# Editing a minibinder against a CGNR zinc finger protein

The target is a zinc finger CGNR domain-containing protein from Actinomycetes.

Target sequence: MLPLDVLTPDEPRPVLLMNTIWANRSQVHDDLTTVGGLRDFLGVPADQADLDAFRALRQALRDLAGVLTEDTRAVAQDRDLHRAVAEVNRAARSARQWPQLTVRDGELLRGNESEGSIPDRERASIAVEAVELFTGENRVLLRACYAPGCVLYFVKDHPRREWCSPSCGNRVRAARHYRRNRGESPGPNGFS

Starting binder sequence: MFDEELYGPDGAAFRLVYEYLRRRHRARGKEVSMRYVRMVFRRLRALSPDDFEAVLRAIRRAR

The predicted pose of the binder on its target:
Amino acid sequence: MLPLDVLTPDEPRPVLLMNTIWANRSQVHDDLTTVGGLRDFLGVPADQADLDAFRALRQALRDLAGVLTEDTRAVAQDRDLHRAVAEVNRAARSARQWPQLTVRDGELLRGNESEGSIPDRERASIAVEAVELFTGENRVLLRACYAPGCVLYFVKDHPRREWCSPSCGNRVRAARHYRRNRGESPGPNGFS
Amino acid sequence: MFDEELYGPDGAAFRLVYEYLRRRHRARGKEVSMRYVRMVFRRLRALSPDDFEAVLRAIRRAR
């Protein structure tokens, strides 16, 4: 058996960044408490200024996800919409990016070019992807996971996917079993 | 730093986890990103030594 609590879902990069805050049982973890944690997330060297910038972007993304999903979890309270929008826009400007044309076997292909340090380019690229997520057709698929103790967001990429992970589904089933003595049916996402 | 993970002391373990996650993604018609693989591996590596080895053993049996 694999201990799969550490396997938060594979999501688009903005959601992966949001989910560097994650939980097992009742303990919340943060992958981005040190520069080393950021280096692990990025796969490249990074410094303290990069860590501060990524943490700021993460908070903004979580605030916006909280607004879009109407998140009622305690972890998602005190969000500031206008500050979050400003921060995403600032991150998107942290490195210039532009499309390029390339040719392979006579076919035109889209490439991309960017400038700046690798951490700046990654932060800008993630911020741009976040704008696309929050304004595009998939924005309605973004969900907060309401399993007891969970703090994650996920993109509902399949109609039957109600939780971020099987572990969270198990916690909801346990909570529903406890509540069956009151004769209530469980609501979507485990809300009573 | 994909090279560091492949050539460091955990290289064999990293490749094992990578192939497991890649197979799972391909079974669903998806390609796994290296960023996700690194995230999963780092969290697995932070488990107790016994749990880490148990995960690796389970992955080997699932191949």

All structures and binding outcomes described here are computed predictions, not measurements.

(1) Following R42->A, the binder is predicted to hold the target more tightly. R42, on the binder's third helix, forms a salt bridge with target D40. Alanine gives up the charge pairing but still touches D40, and binder R35 gains a hydrogen bond to the backbone of target F41. This salt bridge appears to be dispensable. The design becomes the parent sequence, the best so far and the basis for further edits and comparisons.

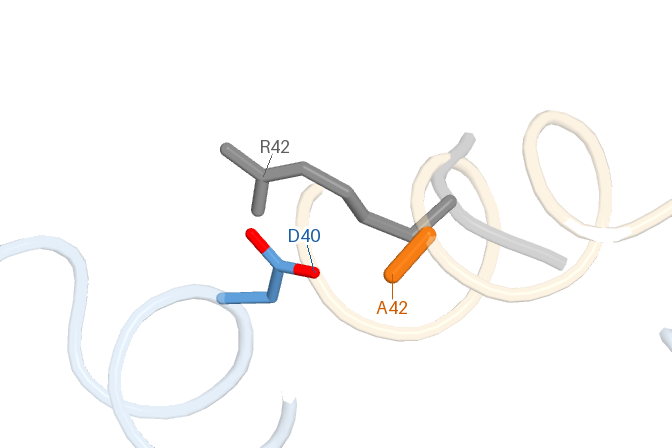
R42->A beside target D40, with the old side chain in gray, the new one in orange and the target in blue. The close-ups each come from a single predicted structure, whose polar contacts are dashed; a bond that most other predictions lack is treated as absent in the text.

(2) The R43->L edit seems to hurt predicted binding severely. Binder R43, also on the third helix, hydrogen-bonds to target T8 and the backbones of V6 and N19, lies against W22 and forms a salt bridge with D31. A leucine side chain can make none of those polar interactions, which may explain the loss, although the variant cannot be placed reliably on the target. The parent sequence keeps R43.

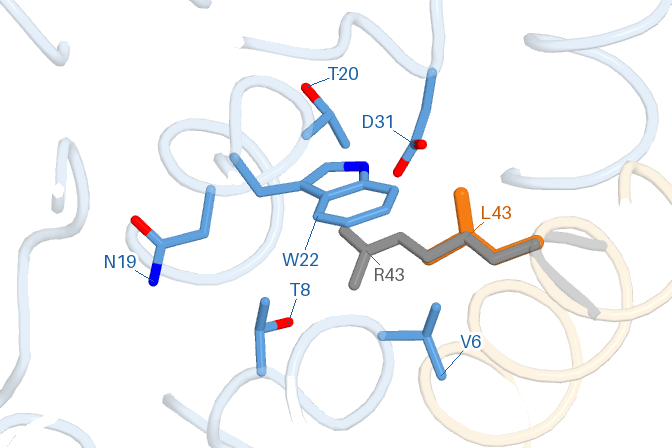
R43->L laid onto the parent's pose, near target V6, T8, N19, W22 and D31.

(3) With R38->Q and I59->M, the modelled association seems to hold. On the third helix, R38 hydrogen-bonds to the backbone of target L42 and touches G43, whereas glutamine finds no lasting partner. On the fourth helix, I59 rests on target L2, whereas methionine only grazes target L7. Binder Y20 also loses target L2, but new contacts from binder Y36 to target T8 and binder M39 to target F41 may compensate. Neither edit is kept.

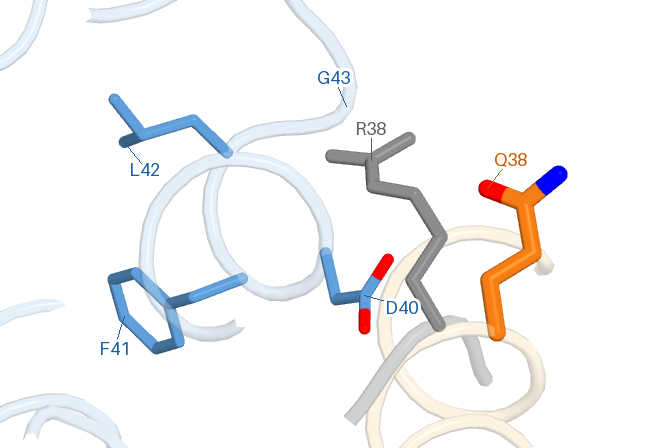
R38->Q with target D40, F41, L42 and G43.

(4) Following V40->F and I59->Y, the binder is expected to bind less tightly. V40, on the third helix, touches target L7, and phenylalanine reaches L4 and T8 as well. Tyrosine gives up the contact of I59 with target L2 and only brushes L4. The binder shifts, and its R43 leaves target V6 for L7 and T8. The larger rings may fit poorly here, but their effects cannot be separated. Both edits are dropped.

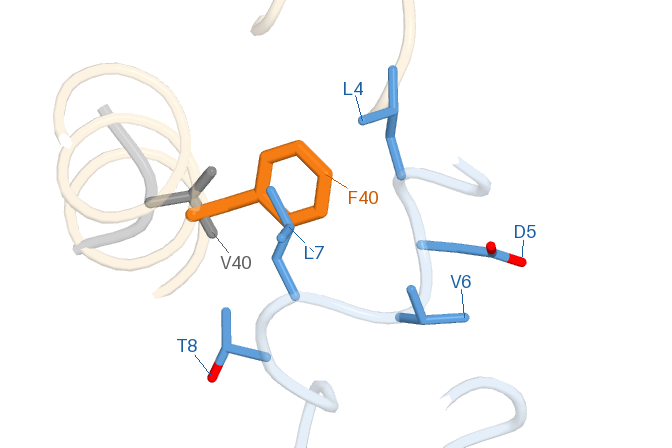
V40->F along the target stretch from L4 to T8.

(5) The R35->L edit seems to help predicted binding greatly. R35, on the third helix, has a salt bridge to target E122 and a hydrogen bond to the backbone of target F41, but it also sits near the positive charge of target R13. Leucine instead nestles against target R13, F41 and L42, while binder Y36, R38 and M39 add contacts with target T8, L42 and F41, respectively. Relief of charge repulsion and better nonpolar packing probably outweigh the lost polar interactions, which include a salt bridge from binder K30 to target D157. This design becomes the parent sequence.

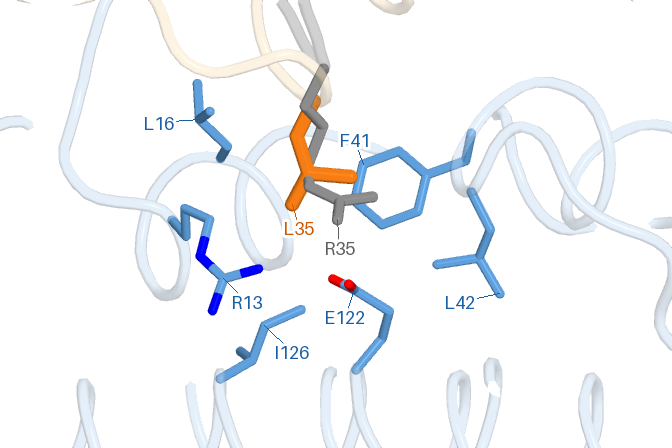
R35->L among target R13, L16, F41, L42, E122 and I126.

(6) With R43->T, the computed association seems to deteriorate. In this parent, R43 lies against target L7 and W22, hydrogen-bonds to the N19 backbone and pairs with D31. Threonine makes only a glancing contact with target V6, and the binder shifts, bringing its A58 against target L4. Threonine is probably too short to reach the arginine's partners. R43 stays.

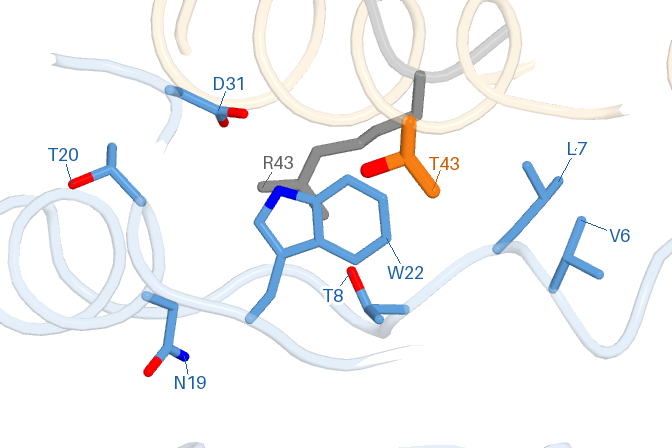
R43->T with target V6, L7, N19, W22 and D31.

(7) Following L35->H, the binder is predicted to bind less tightly. Histidine keeps the contacts with target R13 and F41, loses L42 and adds a hydrogen bond to E122. The salt bridge from binder K30 to target D157 also returns. Both arginine and histidine engage E122 yet fare worse than leucine, which suggests that nonpolar fit matters more at this site than a polar partner. The parent sequence keeps L35.

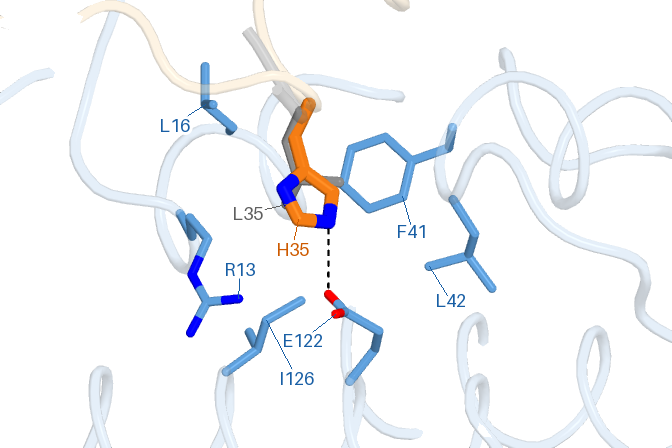
L35->H among target R13, F41, L42 and E122.

(8) Together, F2->I and L44->A seem to do little to predicted binding. F2, on the first helix, covers target G43 and V44, while isoleucine reaches only G43. L44, on the third helix, leans on target L7, which alanine scarcely reaches. Thinning these contacts appears tolerable but brings no gain, and neither edit is carried forward.

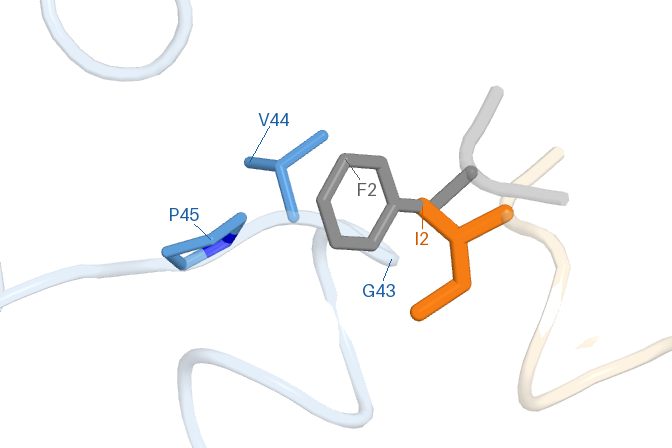
F2->I beside target G43, V44 and P45.

(9) With V55->A, the predicted association seems to hold steady. V55, on the fourth helix, only skims target L2 and L4, and alanine is similarly loose against L2 and P3. Elsewhere, binder R38 gains a hydrogen bond to the backbone of target F41, and binder R43 meets target V6. The valine probably has little contact to lose. The parent sequence is unchanged.

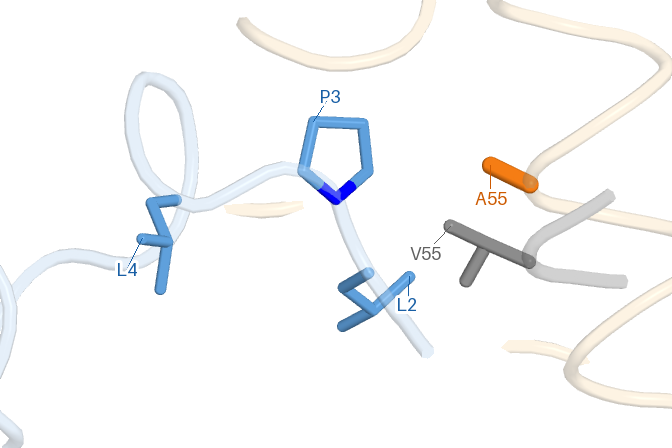
V55->A near target L2, P3 and L4.

(10) Following V55->A and I59->L, the binder is expected to bind about as tightly as the parent sequence. Alanine now has no persistent target contact, and leucine trades the packing of I59 against target L2 for light touches on target M1 and L4. Gains elsewhere, including binder L6 against target G43 and binder L35 against target I126, may offset the looser contact of the fourth helix. Neither edit is kept.

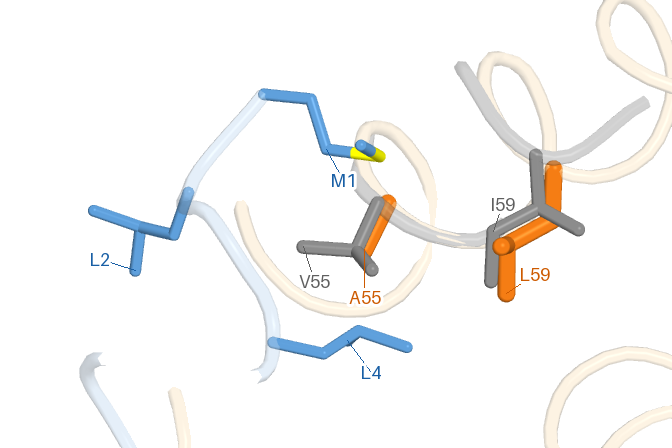
I59->L and V55->A with target M1, L2 and L4.

(11) The pair M39->S and A58->E seems to help predicted binding. M39, on the third helix, lies against target L16, N19 and F41, while serine only grazes L16 and F41. On the fourth helix, A58 hardly reaches target L2, while glutamate settles against L4. The binder shifts: its Y20 meets target L7, its L35 meets target L16, and its R38 hydrogen-bonds to the backbone of target F41, although its R43 loses the salt bridge to target D31. The new seating may account for the gain, but neither edit can be credited alone. Both enter the parent sequence.

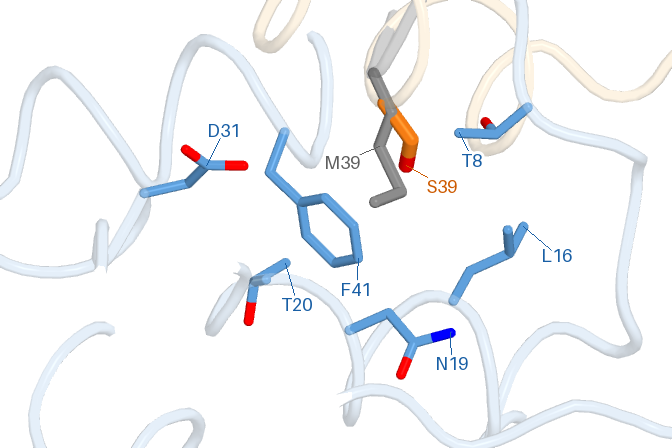
M39->S among target T8, L16, N19, D31 and F41.

(12) With F41->H in the binder, the modelled association seems to deteriorate sharply. Neither side chain at this third-helix position keeps a contact with the target, so the contacts do not explain the result. One possibility is that phenylalanine supports the binder's own fold in a way the more polar histidine cannot. Binder F41 stays.

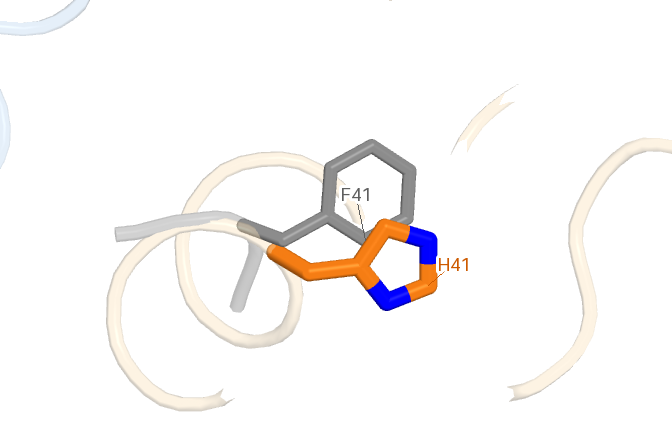
F41->H in the binder, with no target residue near enough to draw.

(13) Following L6->F and R38->M, the binder is predicted to bind far less tightly. L6, on the first helix, touches target D40, whereas phenylalanine lies against target R39, G43 and V44. Methionine still touches target L42 but cannot replace the hydrogen bonds from R38 to the backbones of target F41 and L42. The binder shifts and loses contacts with target L4, L7 and W22, though its R43 pairs with target D31 again. Since R38->Q is tolerated in design 3, on an earlier parent, losing arginine need not be the whole cause. Both edits are dropped.

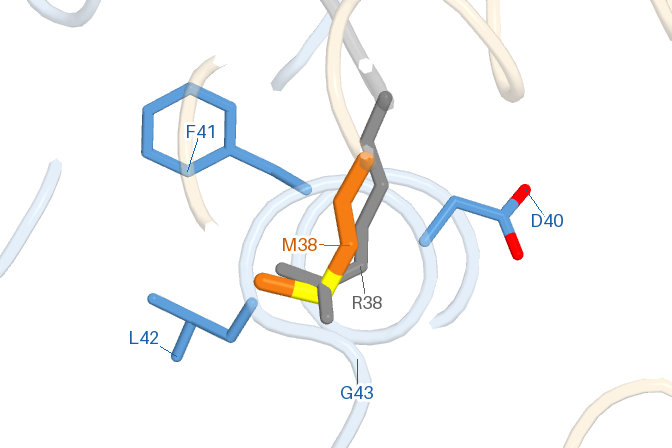
R38->M with target D40, F41, L42 and G43.

(14) The R43->I edit seems to leave predicted binding about where it is. Isoleucine keeps the contact with target W22 but loses T8 and the hydrogen bond to the N19 backbone. The contrast with designs 2 and 6 may reflect the changed parent: R43 has already lost its salt bridge to target D31, so there is less to give up. Side-chain shape could also matter. The edit is not kept.

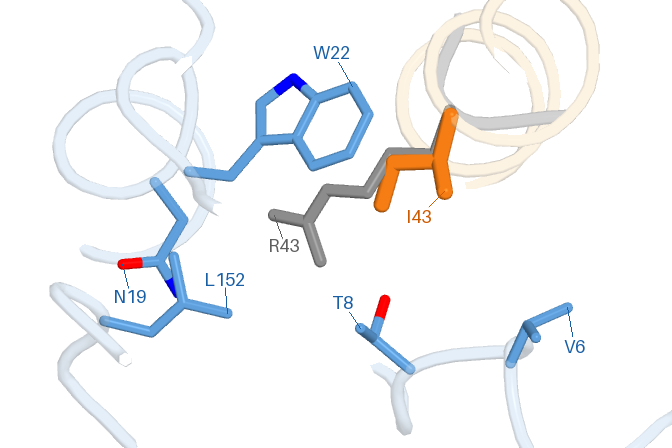
R43->I with target V6, T8, N19, W22 and L152.

(15) With R43->K and E58->N, the computed association seems to hold. Lysine loses target T8 but preserves the W22 contact and the hydrogen bond to the N19 backbone, and it forms a salt bridge with D31. Asparagine rests on target P3 instead of L4. A long, positive lysine plausibly stands in for arginine, though the two edits could also offset each other. The parent sequence is unchanged.

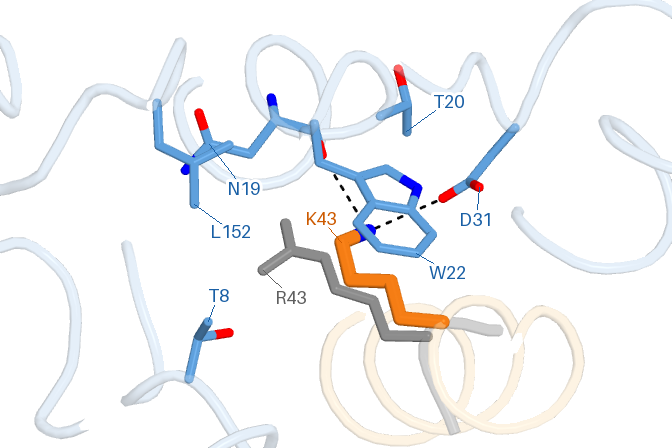
R43->K with target T8, N19, W22 and D31.

The best overall is design 11, which carries R35->L, M39->S, R42->A and A58->E. It is predicted to bind far better than the starting binder, and its interface is modelled with confidence.

Final binder sequence: MFDEELYGPDGAAFRLVYEYLRRRHRARGKEVSMLYVRSVFARLRALSPDDFEAVLREIRRAR

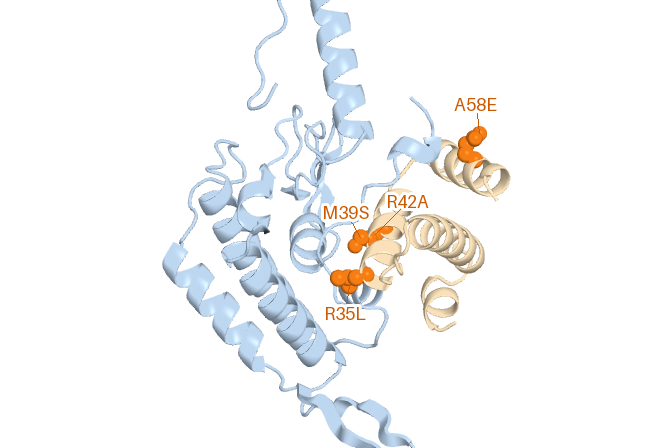
The final complex, with the target in pale blue, the binder in pale orange and the side chains that differ from the start as orange spheres.

The predictions favor an interface built around the binder's third helix. The clearest preference is at position 35, where nonpolar leucine against target R13, L16 and F41 does better than arginine or histidine. Binder R38 supplies hydrogen bonds to the backbones of target F41 and L42. Position 43 favors a side chain that reaches target W22: arginine serves throughout, while isoleucine, or lysine alongside E58->N, is tolerated in the final design. Alanine is preferred to arginine at 42, and S39 and E58 are favored as a pair. Binder Y36 lies along target T8 to D10, binder H25 hydrogen-bonds to target D10, and binder R45 pairs with target D40, though no edit tests these three.

Binder positions 2, 44, 55 and 59 accept smaller or similar nonpolar side chains with little predicted change. The predictions argue against leucine or threonine at 43, at least where arginine pairs with target D31, and against V40->F with I59->Y or L6->F with R38->M. They also favor keeping phenylalanine over histidine at binder position 41, even though it makes no lasting contact with the target.